# Mutating a minibinder against a bivalve death domain-containing protein

The target is a death domain-containing protein from Pteriomorphia, a group of bivalves; the sequence may cover only one domain.

Target sequence: MGKKSPQKLDKAQNSASQQSSSTSALKKEAAVLKDTSLAVLSRELGALDKHSGLMLGMYLNVPNTTIVNIANAASDDGYSDVSDRTRIDTTQKILLTWKDSWKDMRPKIKEREKVKELARAVTEMGKSEMASVITEKHGENAELTADAFTGLTS

Starting minibinder, 65 residues: SEEELKELLAILRKIVRRLAKEGKSLTDIFKVVIKELSEKYSIELLNSPEVNRELLKSFKEYEKQ

The two are predicted to dock like this:
Amino acid sequence: MGKKSPQKLDKAQNSASQQSSSTSALKKEAAVLKDTSLAVLSRELGALDKHSGLMLGMYLNVPNTTIVNIANAASDDGYSDVSDRTRIDTTQKILLTWKDSWKDMRPKIKEREKVKELARAVTEMGKSEMASVITEKHGENAELTADAFTGLTS
Amino acid sequence: SEEELKELLAILRKIVRRLAKEGKSLTDIFKVVIKELSEKYSIELLNSPEVNRELLKSFKEYEKQ
């Protein structure tokens, strides 16, 4: 029943391949957006300084009240004197909230567009080399790893 | 409205400038913004991307190291 002609098949092969890849890409989460990858990014940003994780959330357009609620849950003193672990955990919760925000979007957003948004936000916060790592790993269908960020966050 | 947003952004700049000069954290600054402005402006407007951008811009300009 696969009755595509050779000339139609050239276009249909590209279309079928693109459609199949597009369908699979829409159903399959980008490796750089998996919870494990976001945990790595959270560790790199949260350990860097007090503000980078919160700023990333804001550049990703996570609502400010959500960011404040997450930070308050992590610290009783308004996020003033927080450990690296608290900064990392807070950043991770913000990133997971951001990822979850796409679930109800209509029309559904391709994983590629979510990755572009993450890379844009990281670039806007001044971490262009980290954004390049994210884009590169996405092109490789690979997860983020701590060694990929070596020397970028010191 | 756009007039409402413009008014909000002007007030926001003043609040953020004052508190950033005092060394307040980004979280504390936004708590003050919500506390002082939520009676006049909707939470939806206060959570808008435009407010986020202005808050970040103002904070980075006036942050103490």

The site is a mostly helical stretch of the target from K50 to S80. It offers the nonpolar side chains L54, M55, M58, I67 and V68, the rings of H51, Y59 and Y79, and the polar pair N64 and T65.

Every structure and binding effect described here is computed rather than measured. Each variant is made from, and compared with, the best design so far, called the incumbent. All mutations are in the binder.

## L26F

Q: Relative to the starting design, is the L26F variant predicted to bind more tightly or more loosely?

A: Much more tightly, and it becomes the incumbent. In binder helix 2, L26 rests against the target's H51. Phenylalanine keeps that contact and also reaches M55 and M58, whose flexible, nonpolar side chains suit an aromatic ring. Elsewhere, binder I34 meets target V68, while binder P49 and N52 let go of target N61 and N64, respectively. Broader nonpolar contact plausibly explains the gain in this background.

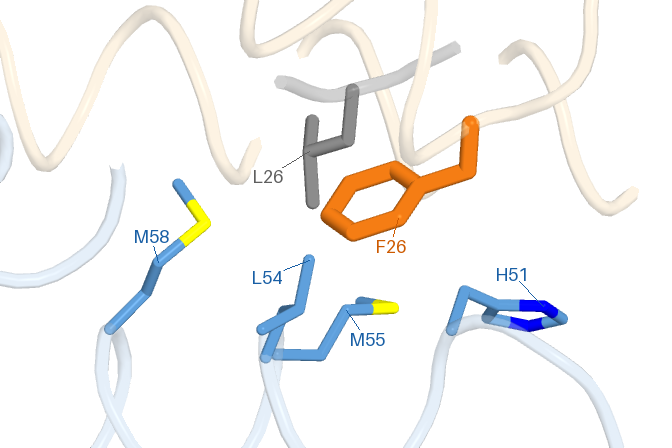
L26F, with the old side chain in gray, the new one in orange, and target H51, L54, M55 and M58 in blue. Only one of the repeated predictions is pictured each time, with dashes for its possible hydrogen bonds; only those that persist from model to model count as bonds in the text.

## L56A

Q: Would L56A help or hurt the modelled interaction?

A: Neither, really, so the incumbent stays. Leucine here in binder helix 4 lies against the target's M58 and Y59, and alanine still touches both. Binder N52 also gains contact with target M58 and hydrogen bonds to N64 and the V62 backbone. Either leucine's bulk matters little or these additions offset its loss.

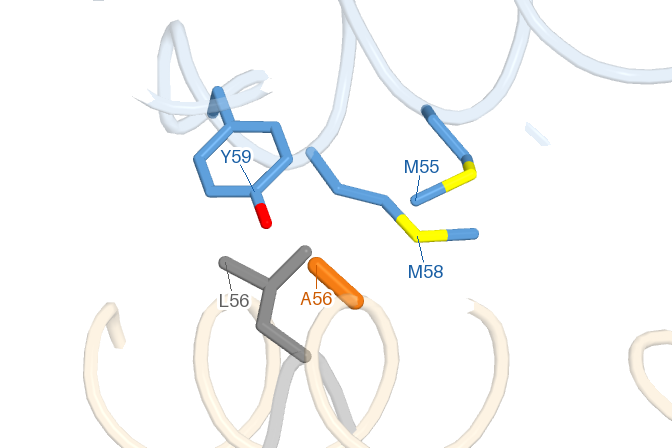
L56A beside target M55, M58 and Y59.

## E63I

Q: Would E63I hurt how this binder sticks to the target?

A: No, it is predicted to help, and it is carried forward. E63, in binder helix 4, only grazes the target's H51 and M55, whereas isoleucine settles against both. A hydrocarbon side chain probably suits that ring and methionine better than a carboxylate, which prefers water. Binder K31 also gains a hydrogen bond to target S75.

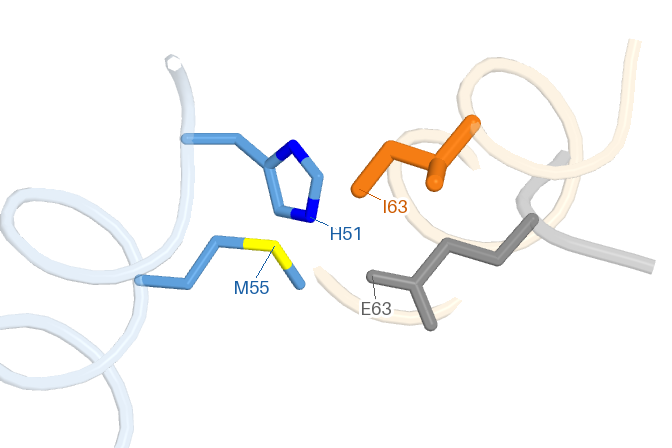
E63I beside target H51 and M55.

## N47T, S48L and I63H

Q: What is the expected binding outcome of N47T, S48L and I63H together?

A: Probably greatly diminished binding, so the incumbent stands. N47, in binder helix 3, hydrogen-bonds to the target's backbone at N64 and T65 and to the T65 side chain. Threonine keeps only a contact with target P63. Histidine at binder position 63 loses target H51 and M55, while binder loop position 48 has no lasting contact either way. The binder also shifts on the target. Lost hydrogen bonds and packing are likely costs, but no single mutation can be blamed.

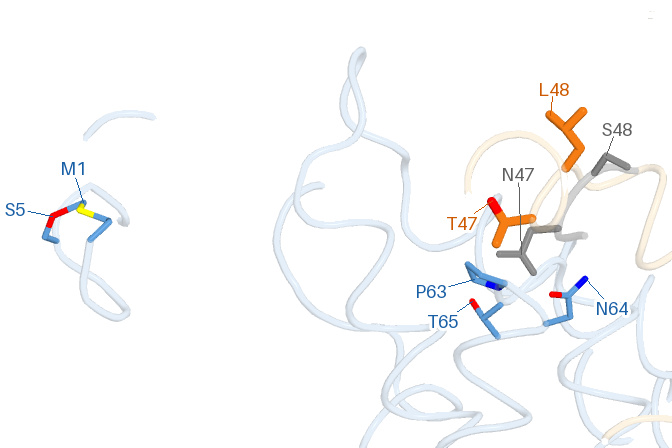
N47T and S48L, with target M1, S5, P63, N64 and T65.

## F26I, L55F and F59W

Q: If I introduce F26I, L55F and F59W, does predicted binding go down?

A: Yes, it drops sharply, and none is kept. The incumbent's F26 lies against target H51, L54 and M55; isoleucine merely brushes H51, M55 and M58. In binder helix 4, position 55 still touches target M58, while W59 trades M58 for H51 and M55. The binder moves, and its F30 loses target L54 and I67. Reshaping these side chains together may disturb how the whole nonpolar face sits.

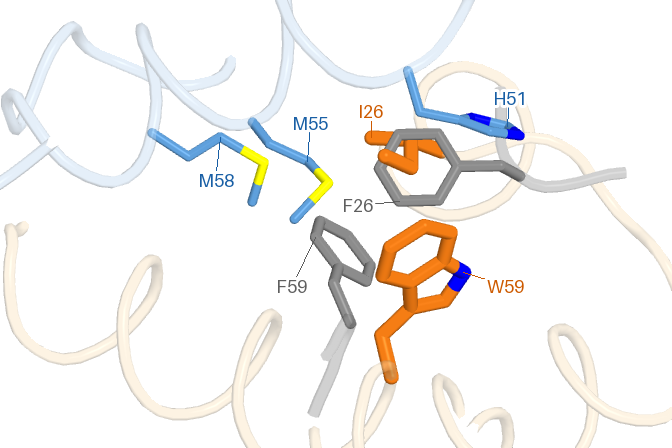
F26I and F59W near target H51, M55 and M58, with the old binder overlaid on the new pose.

## P49Q

Q: Is the P49Q variant a tighter or a looser binder than the incumbent?

A: Neither; predicted affinity is about the same, and proline stays. P49, at the start of binder helix 4, touches the target's M1, while glutamine finds no regular partner. That contact, outside the main site, seems to contribute little.

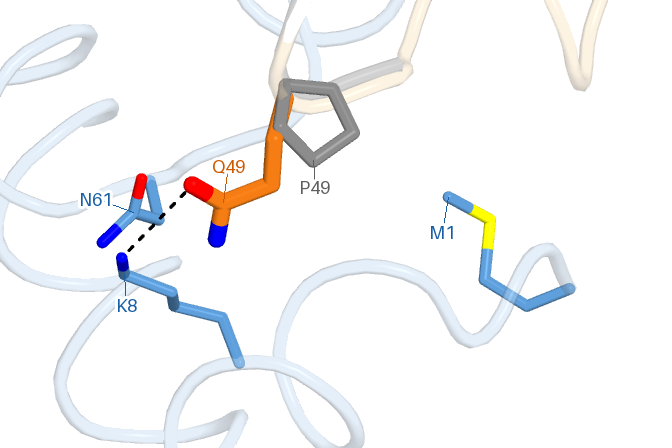
P49Q with target M1, K8 and N61.

## E50L

Q: Would E50L help or hurt the interaction with the target?

A: Hurt, by prediction, so it is set aside. Neither glutamate nor leucine at this position in binder helix 4 holds a target contact, so the contacts do not explain the result.

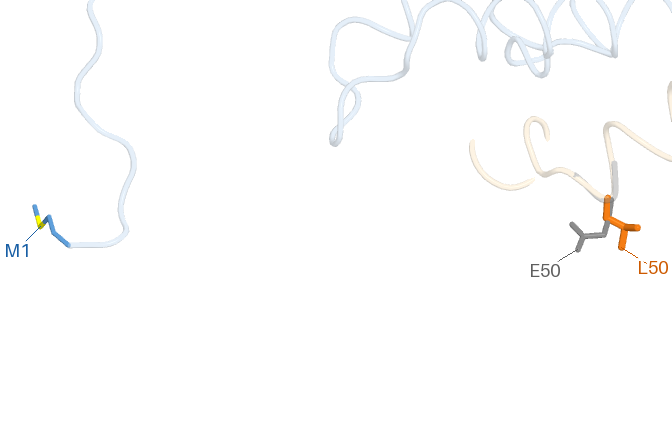
E50L with target M1.

## F59D

Q: Would F59D weaken the binder's hold on the target?

A: Yes, it is predicted to, and phenylalanine stays. The ring of binder F59 rests on target M58, whereas aspartate touches M55 instead. Binder F26 picks up target M58, but binder I63 loses both H51 and M55 on the target. A short, charged side chain probably fits poorly among methionines and unsettles the neighboring packing.

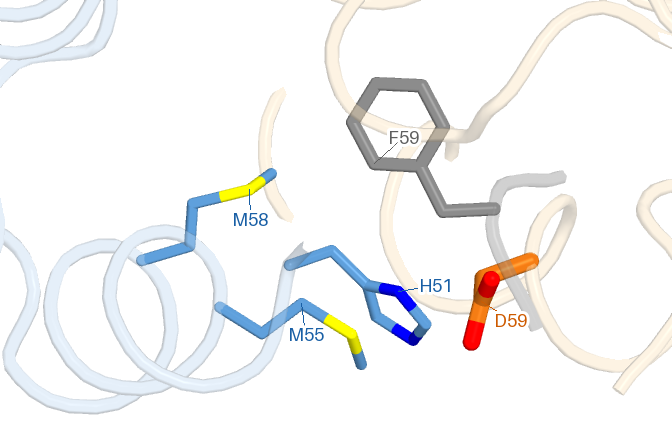
F59D beside target H51, M55 and M58.

## L56R

Q: What is the expected effect of L56R on binding?

A: Probably unchanged binding, leaving the incumbent in place. Arginine contacts the target's M58 and Y59 just as leucine does, perhaps using its hydrocarbon stem while its charge stays in water. Together with L56A, this suggests a tolerant position.

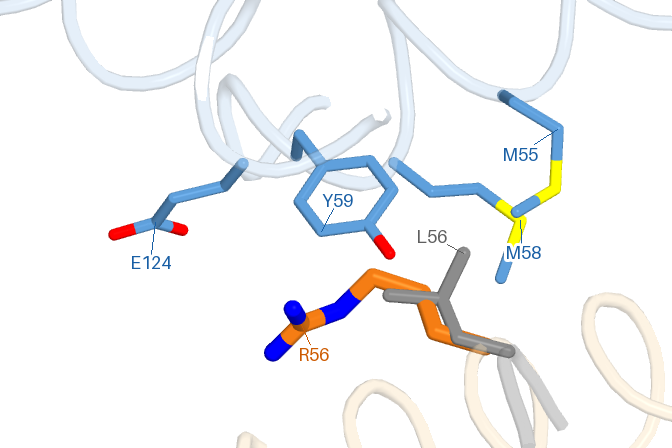
L56R with target M55, M58, Y59 and E124.

## N52R

Q: If I introduce N52R, does computed binding go down?

A: No, it holds steady, and the incumbent remains. N52, in binder helix 4, hydrogen-bonds to the backbone of target M58. Arginine instead lies along M58 and N61 and hydrogen-bonds to N61. The exchange appears roughly even.

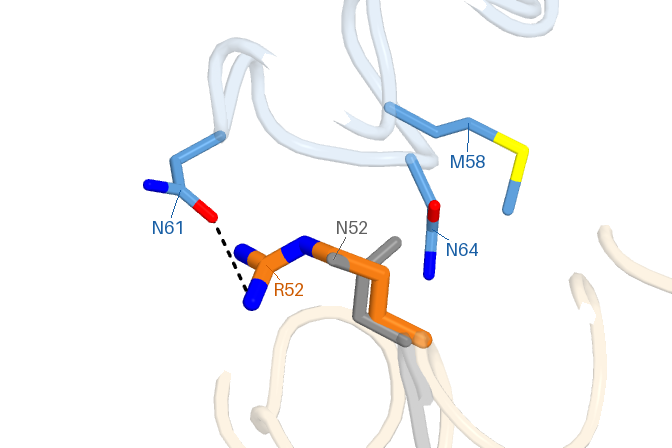
N52R beside target M58, N61 and N64.

## I63L

Q: Relative to the incumbent, does the I63L variant bind more tightly or more loosely?

A: Neither; modelled affinity roughly matches, and isoleucine is retained. Both side chains cover the target's H51 and M55, so nonpolar character seems to matter more than branching. The hydrogen bond from binder K31 to target S75 disappears without evident cost, suggesting it was not the main benefit of E63I.

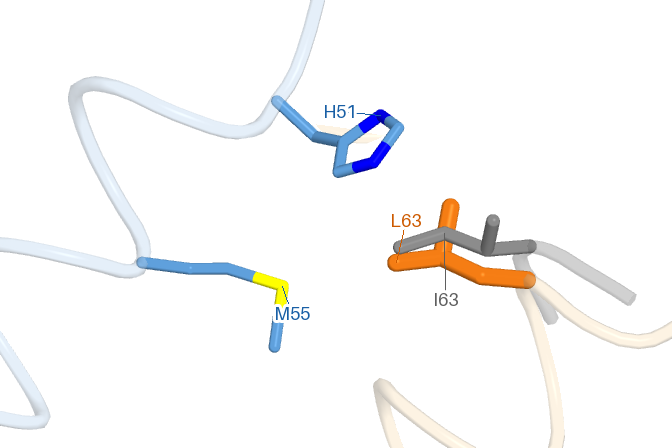
I63L beside target H51 and M55.

## S48V

Q: Would S48V help or hurt the predicted interaction?

A: Hurt, so serine stays. Neither residue in this binder loop consistently touches the target. Elsewhere, binder F30 loses target L54, and binder D28 gains a hydrogen bond to the backbone of target S80. The S48L-containing variant also loses that L54 contact, so a larger nonpolar residue here may alter the fit indirectly.

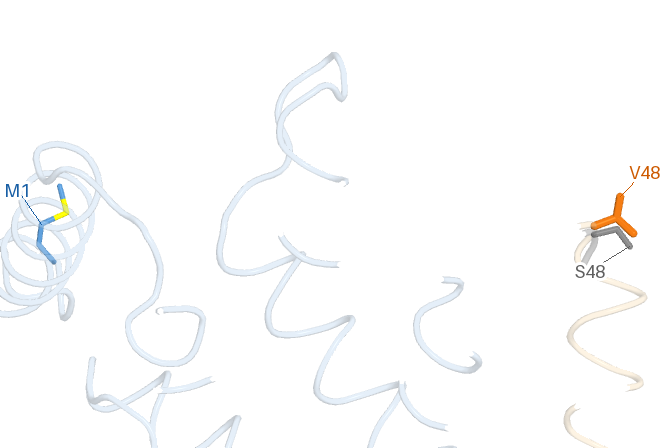
S48V with target M1.

## D28L, K31I and F59M

Q: Would D28L, K31I and F59M together hurt how the binder sticks?

A: Yes, they are predicted to hurt, and all are dropped. In binder helix 2, K31 contacts target V68, A71 and N72 and hydrogen-bonds to S75; the shorter isoleucine touches only G78. Binder position 28 only skims the target before and after. Methionine at binder position 59 loses target M58, and binder F26 and F30 both lose target L54. Thinner packing is a plausible cause, though the mutations' shares cannot be separated.

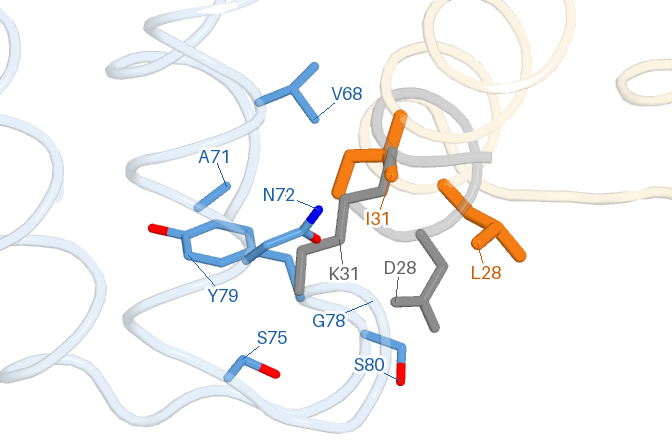
K31I and D28L, with target V68, A71, N72, S75, G78, Y79 and S80.

## F26V, N47D and L56I

Q: What is the expected binding outcome of F26V, N47D and L56I?

A: Probably improved binding, and this variant becomes the incumbent. Binder V26 keeps target H51 but gives up L54 and M55. Binder D47 preserves asparagine's contacts with target P63, N64 and T65, hydrogen bonds included, and binder I56 still meets target M58 and Y59.

No new contact explains the gain. A carboxylate may accept hydrogen bonds from backbone NH groups at the start of a target helix more strongly than an amide does, but N47D is not tested alone. In this combination, at least, binder position 26 needs no ring.

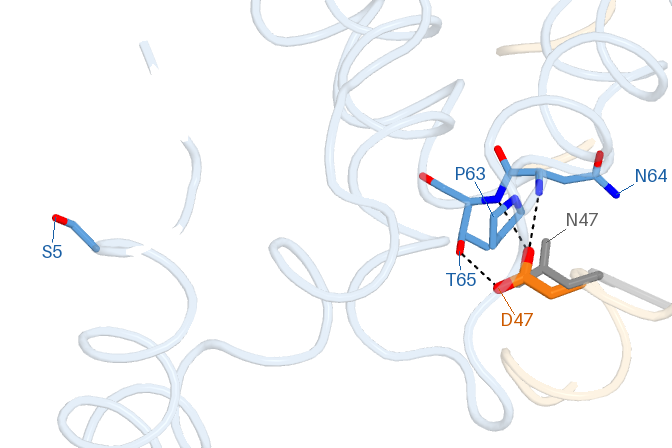
N47D with target S5, P63, N64 and T65.

## F30I

Q: If I introduce F30I, does modelled binding go down?

A: Yes, it falls steeply, and phenylalanine is kept. F30, in binder helix 2, spans the target's L54, M58, N64, I67 and V68. Isoleucine reaches only V68. Binder L46 and I63 also lose target T65 and M55, respectively, and new hydrogen bonds elsewhere fail to compensate. Both side chains are nonpolar, so the ring's shape and reach probably make the difference.

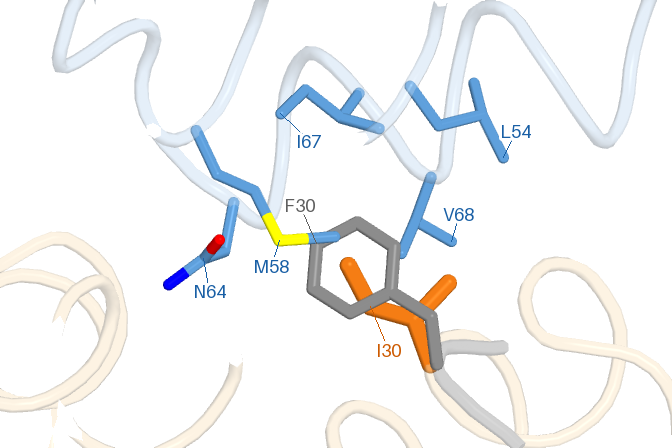
F30I among target L54, M58, N64, I67 and V68.

## T27Q, F30W and L46F

Q: Is the variant with T27Q, F30W and L46F predicted to be a tighter or a looser binder than the incumbent?

A: Far looser, so it is not adopted. In binder helix 2, Q27 keeps threonine's contact with target L54 and adds A71 and Y79, with a hydrogen bond to the Y79 backbone. Binder W30, however, loses target L54, M58 and I67. In binder helix 3, F46 keeps the backbone hydrogen bond to target N64 but loses T65. Tryptophan may be too bulky for the space phenylalanine fills, although the other mutations could contribute.

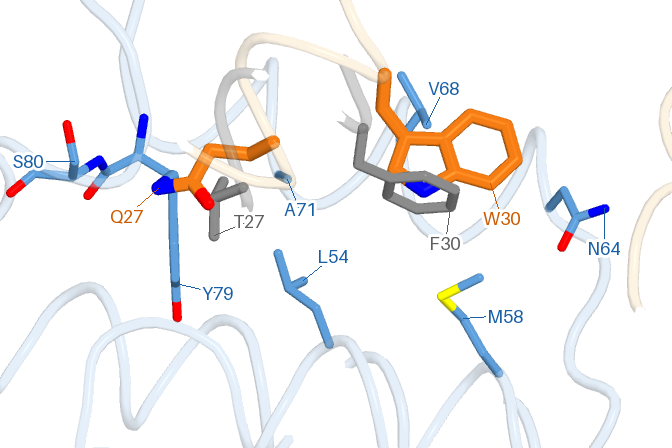
F30W and T27Q, with target L54, M58, N64, V68, A71, Y79 and S80.

## The resulting design

The best design overall: SEEELKELLAILRKIVRRLAKEGKSVTDIFKVVIKELSEKYSIELLDSPEVNRELIKSFKEYIKQ

It differs from the start by L26V, N47D, L56I and E63I. It is predicted to bind far better than the starting design, and its interface is modelled with confidence.

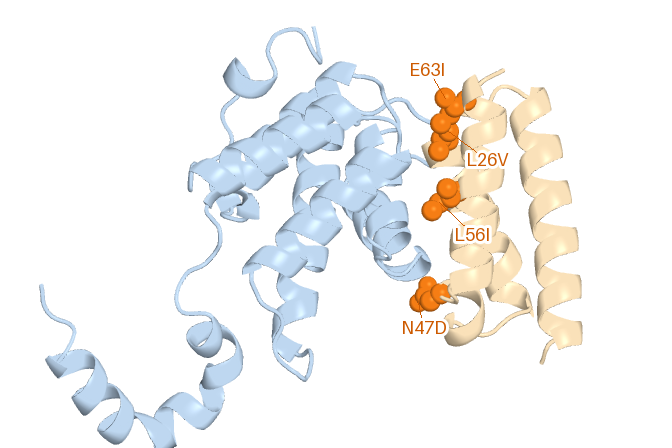
The whole final complex, with the target in pale blue, the binder in pale orange, and side chains that differ from the start as orange spheres.

## What this target wants from a binder

The predictions favor phenylalanine at binder position 30, bridging target L54, M58, N64, I67 and V68. They also favor a hydrogen-bond acceptor at binder position 47 that reaches target N64 and T65; asparagine serves, and the best design has aspartate.

Over the target's H51, M55 and M58, they favor nonpolar cover from binder F59 and from isoleucine or leucine at binder position 63. Binder position 26 depends on context: phenylalanine beats leucine, yet valine appears in the best combination. Binder positions 49, 52 and 56 tolerate the replacements tried.

The predictions argue against isoleucine at binder position 30, acidic residues at 59 or 63, and the nonpolar replacements tried at 48 and 50, even though those two lack lasting target contacts. Tryptophan at 30, threonine at 47 and isoleucine at 31 also look best avoided, though that evidence comes only from combined mutations.